User: Here is an 83-residue minibinder designed against a hemerythrin-like domain-containing protein from Actinomycetes.

Target: MTEGEKARLIAWSNEMRAVHERLREALRATRASLREGRCGESATRELLLFCHGFCTALNGHHESEDRTLFPAIAAAYPDLRETLRQLEQDHSMISHLLTGLQASVDRSDPPDTLEQHLEGIAAVMENHFRYEERRLLTVLETLTLDRDLREALGPL

Starting design: DRELEDLLERLRKEAKRKKNDRIKVRIYFVIVFVQHKFRHHHHHHDKEEIIDLLEELIALLRRKKDHQTSHILKDIYDFFRSL

The two are predicted to dock like this:
């Protein structure tokens, strides 16, 4: 089986949905770890692991899309270039919000401040995922792309 | 390099089978950190951070009697110790 045939076996639409769901799970787990840290203690080591892990995973997902998946979509579907540019702007905005969360975690800001960061990120991420899925999932059902899954969609 | 990626893929498969979200996500984050730190492997300090994360997760999973997952993590641990 050639590399092109292996690429056609990847259901990119299913894989994008799966990565987005794992990121939703990661965000829920991160917010839950914050609630446990409110038992009269500073942020726990687990909370710090979850916040940094989530930031790395979401940035990694968007960086992989920007670097690998979106260029392939733009090449196959030039009419989507403006949509992809808008999605990349969303990625840049989310990266900025994640930088704010990481700085807040590094300062040991109180749990209410960390929750405010996570709440804002949750809203923006969900709106972004829904828009991205609405615009791209049909295209991804037909996309042939001979690239590694992790290269195109990130570490999760 | 190929050995590490094979081990990480086995670990992802085990993570997908976990019903406990907290354990599942913790395994995912170890995978993320191992891949990220390995790709940017410039310092001895990075190796020790990965080893510490692996030791903690292995101990947790052994307490929960998850020997299949802890065995995979031990293989990853041994890979980094051999570097």
């Amino acid at each position: 089986m050639t590399e092109g045939e292996k690429a056609r076996l990847i259901a990119w639409s299913n894989e994008m949905r799966a990565v987005h769901e794992r990121l939703r799970e990661a965000l829920r787990a991160t917010r839950a770890s914050l609630r446990e840290g409110r038992c009269g203690e500073s942020a726990t080591r687990e909370l710090l692991l979850f916040c940094h892990g989530f930031c790395t995973a979401l940035n990694g997902h968007h960086e992989s899309e920007d670097r690998t998946l979106f260029p392939a979509i733009a090449a196959a579907y030039p009419d989507l270039r403006e949509t992809l540019r808008q999605l990349e702007q969303d990625h840049s905005m989310i990266s900025h919000l994640l930088t704010g969360l990481q700085a807040s975690v590094d300062r040991s800001d109180p749990p209410d401040t960390l929750e405010q960061h996570l709440e804002g990120i949750a809203a923006v991420m969900e709106n972004h995922f829904r828009y991205e899925e609405r615009r791209l999932l049909t295209v991804l059902e037909t996309l042939t792309l001979d690239r590694d899954l992790r290269e195109a969609l990130g570490p999760l | 390099d190929r050995e590490l990626e094979d081990l990480l893929e086995r670990l992802r498969k085990e993570a997908k089978r976990k019903k406990n979200d907290r354990i599942k996500v913790r395994i995912y984050f170890v995978i993320v950190f191992v891949q990220h730190k390995f790709r940017h492997h410039h310092h001895h300090h990075d190796k020790e951070e990965i080893i510490d994360l692996l030791e903690e997760l292995i101990a947790l999973l052994r307490r929960k009697k998850d020997h299949q997952t802890s065995h995979i993590l031990k293989d990853i641990y041994d890979f980094f110790r051999s570097l």

How does the binder sit?

Model: Its second helix lies across a largely helical site. Binder Val25, Tyr28, Phe29, Val32 and Phe33 cover a mostly nonpolar surface that includes target Ala26, Leu49, Phe50, Gly53 and Leu156. Around it are salt bridges: binder Arg22 to target Glu36 and Glu46, binder Arg26 to target Glu46, and binder Lys24 to target Glu25. From the first and third helices, binder Glu9 and Glu56 pair with target Arg150 and Arg45, respectively.

Nothing here has been measured: all structures and effects on binding are a model's predictions. Each step is compared with the parent, the best design so far.

User: What happens if we change the binder's arginine 26 to alanine and tyrosine 28 to glutamate?

Model: The pair scores about level with the parent, which stays. Ala26 still touches target Phe50 but gives up Leu49 and the Glu46 salt bridge, while Glu28 keeps target Leu156 and loses target Arg22. The first helix also loses a salt bridge and a hydrogen bond. The contacts don't explain why these losses leave the outcome unchanged.

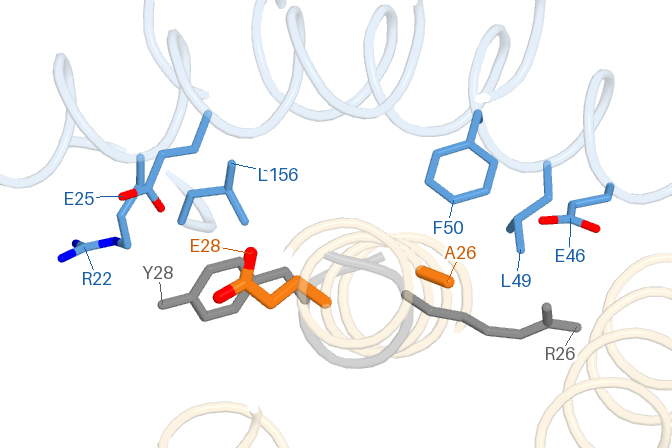
Arginine 26 to alanine and tyrosine 28 to glutamate, with old side chains gray, new ones orange, and target residues including Arg22, Glu46, Phe50 and Leu156 blue. Here and below, any dashes link polar atoms that lie close in one sampled model; the text counts only contacts that most of the models share.

User: And aspartate 21 to glutamate, in the second helix?

Model: It scores above the parent and is carried forward. Asp21 only sat near the like charge of target Glu25. Glu21 remains near that residue, but also packs against it and forms a salt bridge with target Arg28. The extra methylene probably lets the acid reach a positive partner.

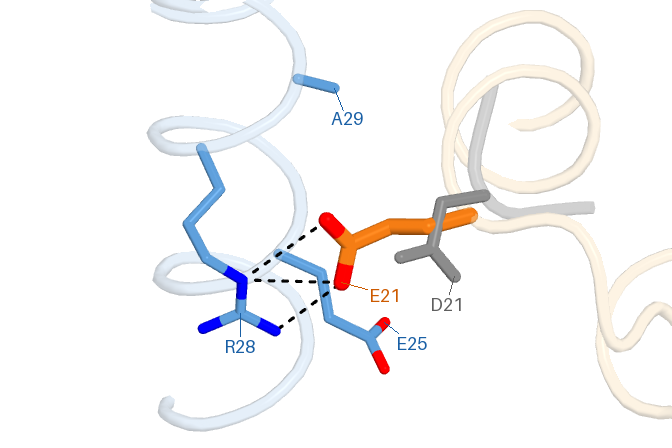
Aspartate 21 to glutamate, beside target Glu25 and Arg28.

User: What about the binder's arginine 22 to lysine?

Model: This scores higher and becomes the parent. Lys22 preserves the contact with target Ser33 and the salt bridges to Glu36 and Glu46, and adds packing against Phe50. Its slimmer tip may let it serve both acids while its carbon chain settles against the ring.

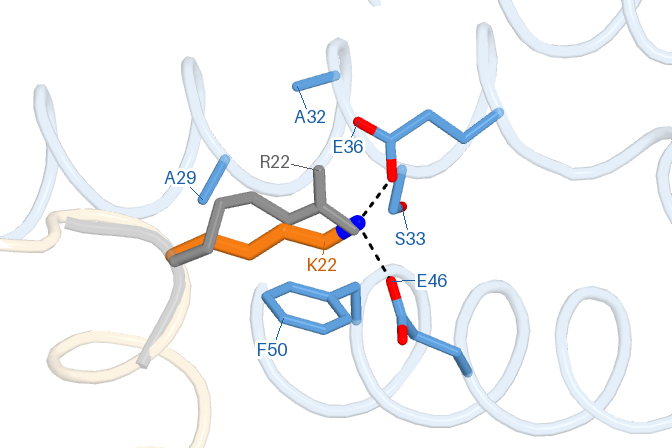
Arginine 22 to lysine, among target Ser33, Glu36, Glu46 and Phe50.

User: Suppose we make arginine 26 to alanine by itself.

Model: The design scores below the parent, so Arg26 stays. Alanine retains contact with target Phe50 but can neither pair with Glu46 nor reach Leu49. Binder Lys22 picks up packing on target Glu46 and leaves Ser33, which apparently doesn't compensate.

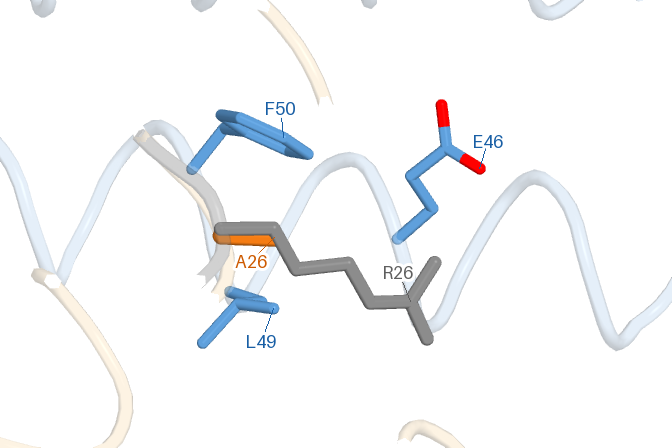
Arginine 26 to alanine, near target Glu46, Leu49 and Phe50.

User: How about lysine 22 to alanine with tyrosine 28 to methionine?

Model: Together they score far below the parent and are dropped. Ala22 loses both salt bridges and only grazes target Phe50. Met28 keeps the tyrosine's partners, target Arg22 and Leu156, though binder Arg12 loses its hydrogen bond to the backbone of target Pro155. The missing lysine is a plausible cause, but this step cannot separate the substitutions.

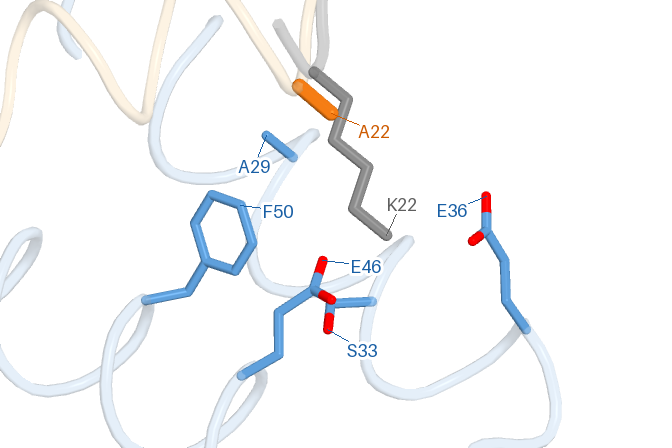
Lysine 22 to alanine, facing target Glu36, Glu46 and Phe50.

User: What does glutamate 21 to proline do?

Model: It scores lower, and the parent stands. Pro21 has no lasting contact with the target, so the Arg28 salt bridge is gone. Binder Lys22, Val25 and Phe29 each lose a packing contact too, suggesting that proline's rigid backbone may shift this end of the helix.

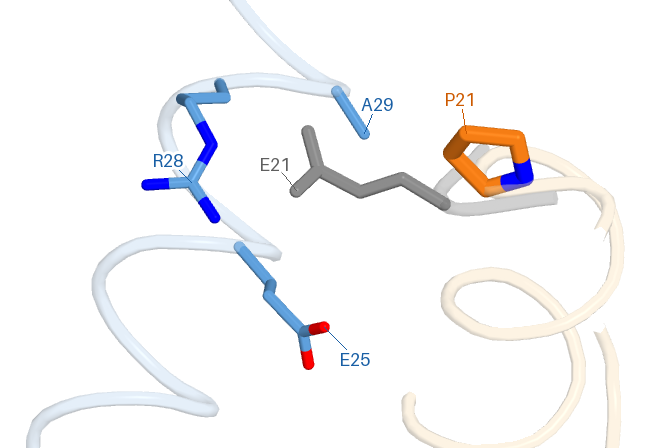
Glutamate 21 to proline, by target Glu25 and Arg28.

User: Take isoleucine 23 to leucine in the second helix, plus glutamate 56 to aspartate in the third.

Model: That combination scores above the parent, and both substitutions are kept. Neither side chain at 23 steadily touches the target. Asp56 keeps the salt bridge to target Arg45 and adds a hydrogen bond to Ser42. Binder Asp52 now packs on target Arg45, and binder Arg26 on target Glu46. The shorter acid may fit this edge more snugly, but Leu23 could contribute through the binder's fold.

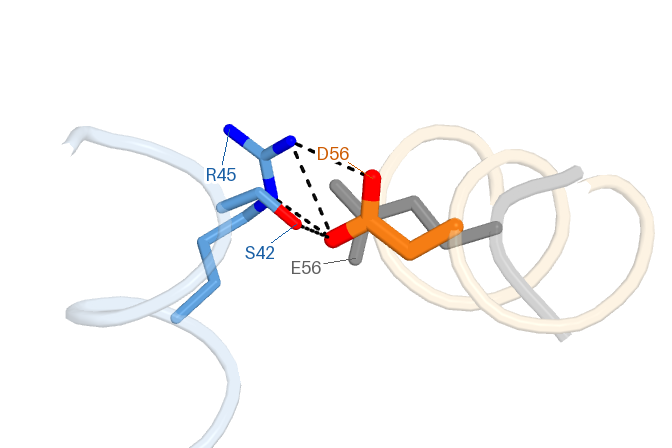
Glutamate 56 to aspartate, next to target Ser42 and Arg45.

User: And glutamate 49 to methionine with phenylalanine 80 to valine?

Model: The result scores below the parent and is set aside. These positions, in the binder's third and fourth helices, have no steady target contact before or after. Binder Arg26 trades packing on target Glu46 for Leu49, and binder Phe33 gains target Leu49 and His52. Those shifts don't explain the decline; an effect on the binder's own packing is possible.

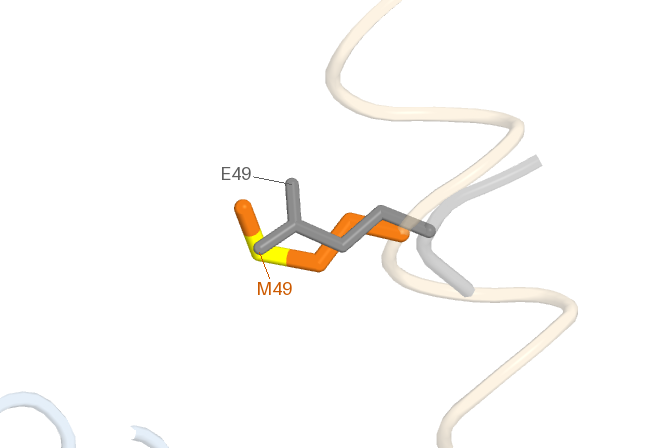
Glutamate 49 to methionine, with no target residue close enough to draw.

User: How does arginine 26 to alanine fare on the current parent?

Model: Here it scores far lower, so the arginine remains. Ala26 loses both the salt bridge and the packing with target Glu46, leaving only Phe50. The penalty is larger than before, perhaps because Arg26 now lies more closely against that acid.

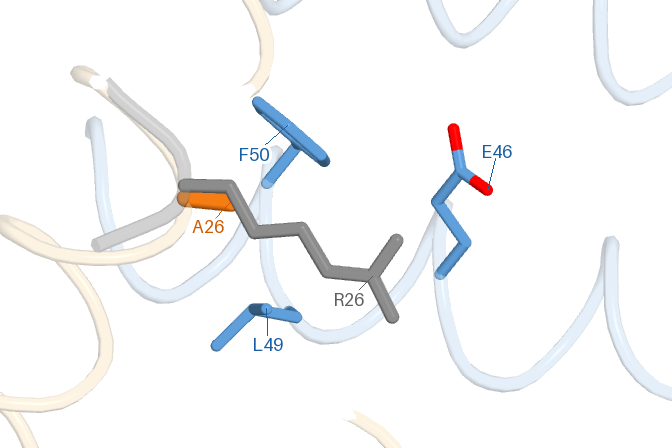
Arginine 26 to alanine, opposite target Glu46, Leu49 and Phe50.

User: What about leucine 83 to glutamine, at the binder's C-terminus?

Model: It scores about the same as the parent and isn't adopted. Neither residue holds a contact with the target, which may be why a polar side chain serves as well as a nonpolar one.

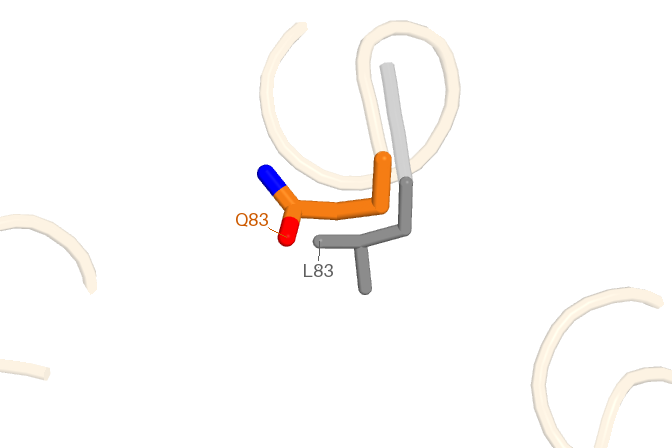
Leucine 83 to glutamine, with no target residue near enough to show.

User: Consider glutamate 21 to lysine together with aspartate 56 to tyrosine.

Model: This design scores far below the parent, so both acids stay. Lys21 pairs with target Glu25 but abandons Arg28. Tyr56 packs on target Arg45 and hydrogen bonds to Glu46, replacing the Arg45 salt bridge and Ser42 hydrogen bond. Binder Lys22 and Lys24 also lose their salt bridges to target Glu46 and Glu25, respectively. The newcomers may be competing for acids that already had partners, though neither can be blamed alone.

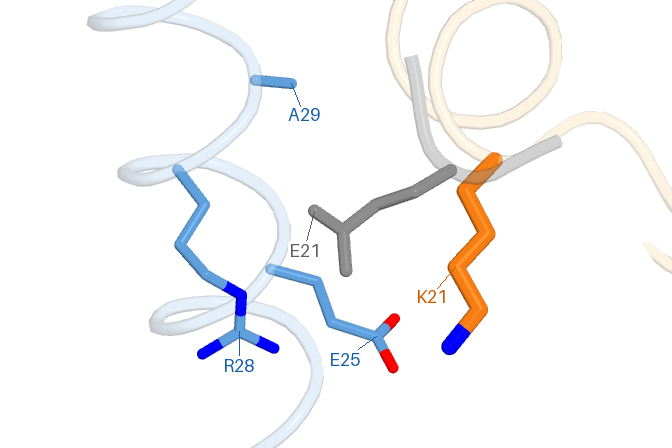
Glutamate 21 to lysine, near target Glu25 and Arg28.

User: And asparagine 20 to aspartate, combined with leucine 83 to glutamine?

Model: They score roughly even with the parent, which is retained. Position 20 is in the loop before the binder's second helix. Like position 83, it has no steady target contact in either form, so the added charge seems to matter little.

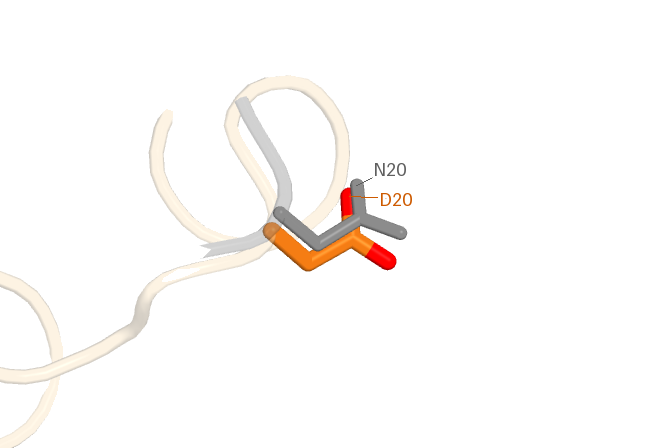
Asparagine 20 to aspartate, with no target residue within drawing range.

User: What if tyrosine 28 to glutamate is the only substitution?

Model: It scores far below the parent, and Tyr28 stays. The ring packed on target Arg22 and Leu156, whereas glutamate just brushes them and forms no salt bridge with that arginine. Binder Arg12 also loses its hydrogen bond to target Pro155. Broad packing seems more useful here than charge. The contacts don't reveal why the starting design tolerated this substitution alongside Ala26.

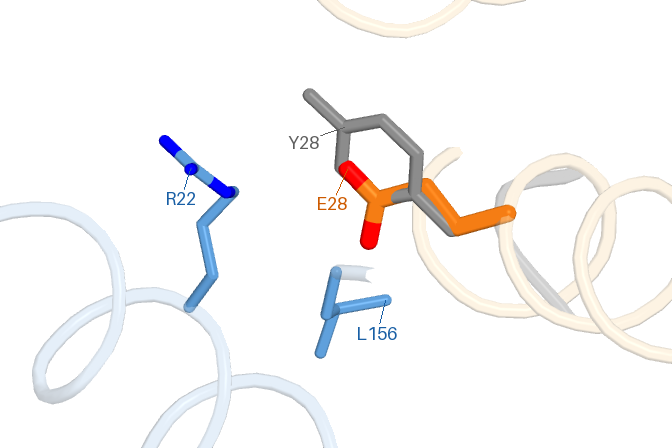
Tyrosine 28 to glutamate, beside target Arg22 and Leu156.

User: How about lysine 22 to glycine?

Model: Glycine scores far lower and is not kept. The salt bridges to target Glu36 and Glu46 disappear, as does packing on Ser33, leaving faint contact with Ala29 and Phe50. Binder Arg26, Phe29 and Asp52 each lose some packing as well. This isolates position 22 and suggests that its long, positive side chain anchors the region, although glycine may also loosen the helix.

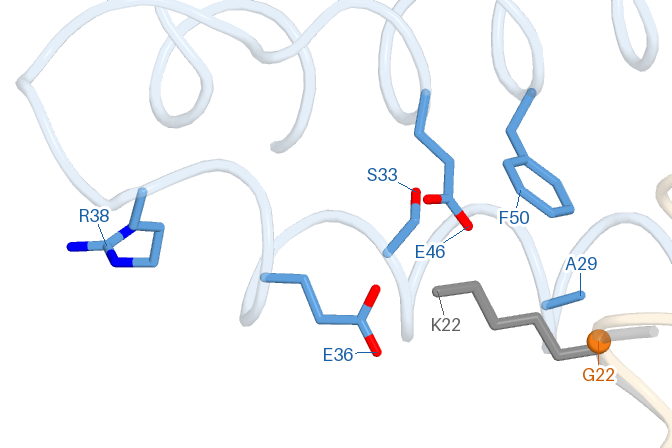
Lysine 22 to glycine, among target Ser33, Glu36, Glu46 and Phe50.

User: What comes of arginine 26 to isoleucine with leucine 53 to proline?

Model: The pair scores far below the parent and is discarded. Ile26 packs on target Leu49 and Phe50 but cannot form the Glu46 salt bridge. Pro53 loses the leucine's contact with target Leu49 and, lacking a backbone amide hydrogen, may distort the binder's third helix. Either substitution could account for the drop.

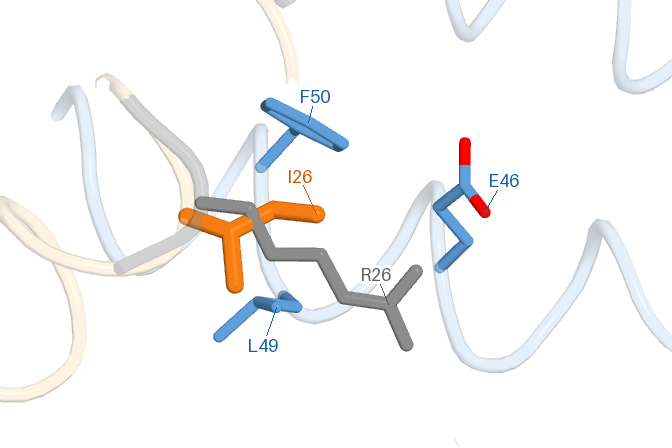
Arginine 26 to isoleucine, near target Glu46, Leu49 and Phe50.

User: And phenylalanine 29 to leucine, in the middle of the second helix?

Model: Leucine scores below the parent, so Phe29 is kept. Leu29 still meets target Ala26, Phe50 and Gly53 and gains Leu156, but loses Leu49 and Phe54. Binder Glu21 also loses its salt bridge to target Arg28. A flat ring probably fills the space over the target's glycine better and helps hold the helix in position.

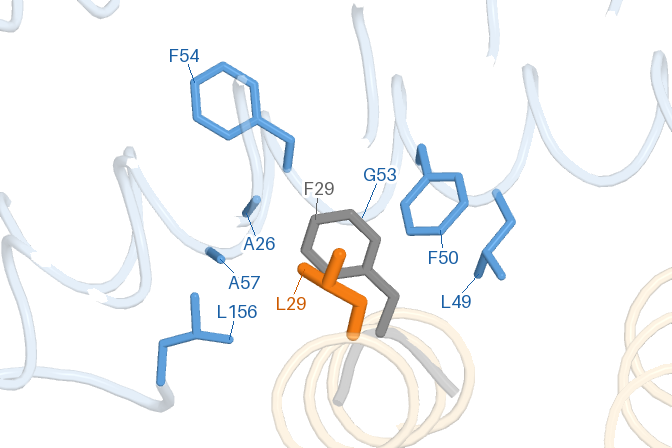
Phenylalanine 29 to leucine, among target Ala26, Leu49, Phe50, Gly53, Phe54 and Leu156.

User: Which design is best overall?

Model: The one combining aspartate 21 to glutamate, arginine 22 to lysine, isoleucine 23 to leucine and glutamate 56 to aspartate. It scores far above the start, and its interface is predicted with confidence.

Final design: DRELEDLLERLRKEAKRKKNEKLKVRIYFVIVFVQHKFRHHHHHHDKEEIIDLLEDLIALLRRKKDHQTSHILKDIYDFFRSL

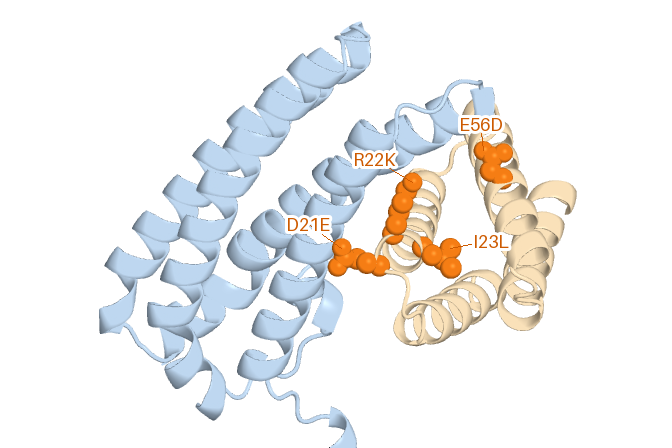
The whole final complex, with the target pale blue, the binder pale orange and side chains that differ from the start as orange spheres.

User: What does this target want from a binder?

Model: The predictions favor a nonpolar center bordered by charges of the right reach. At the center, they prefer aromatic rings: binder Phe29 over target Phe50, Gly53 and Phe54, and binder Tyr28 against target Arg22 and Leu156. Binder Val25 and Val32 extend that packing, though neither is varied here.

Target Glu36 and Glu46 call for long, positive side chains, with lysine preferred at binder position 22 and arginine at 26. The target's arginines suit acids: glutamate at binder position 21 for Arg28, and aspartate at 56 for Arg45 and nearby Ser42, although the latter's benefit appears only together with Leu23.

The predictions argue against shortening binder residues 22 or 26, putting glutamate at 28 or leucine at 29, and placing proline in the contacting helices. Positions 20 and 83 tolerate the substitutions tried, but the pair at 49 and 80 shows that changes away from the interface can still lower predicted binding.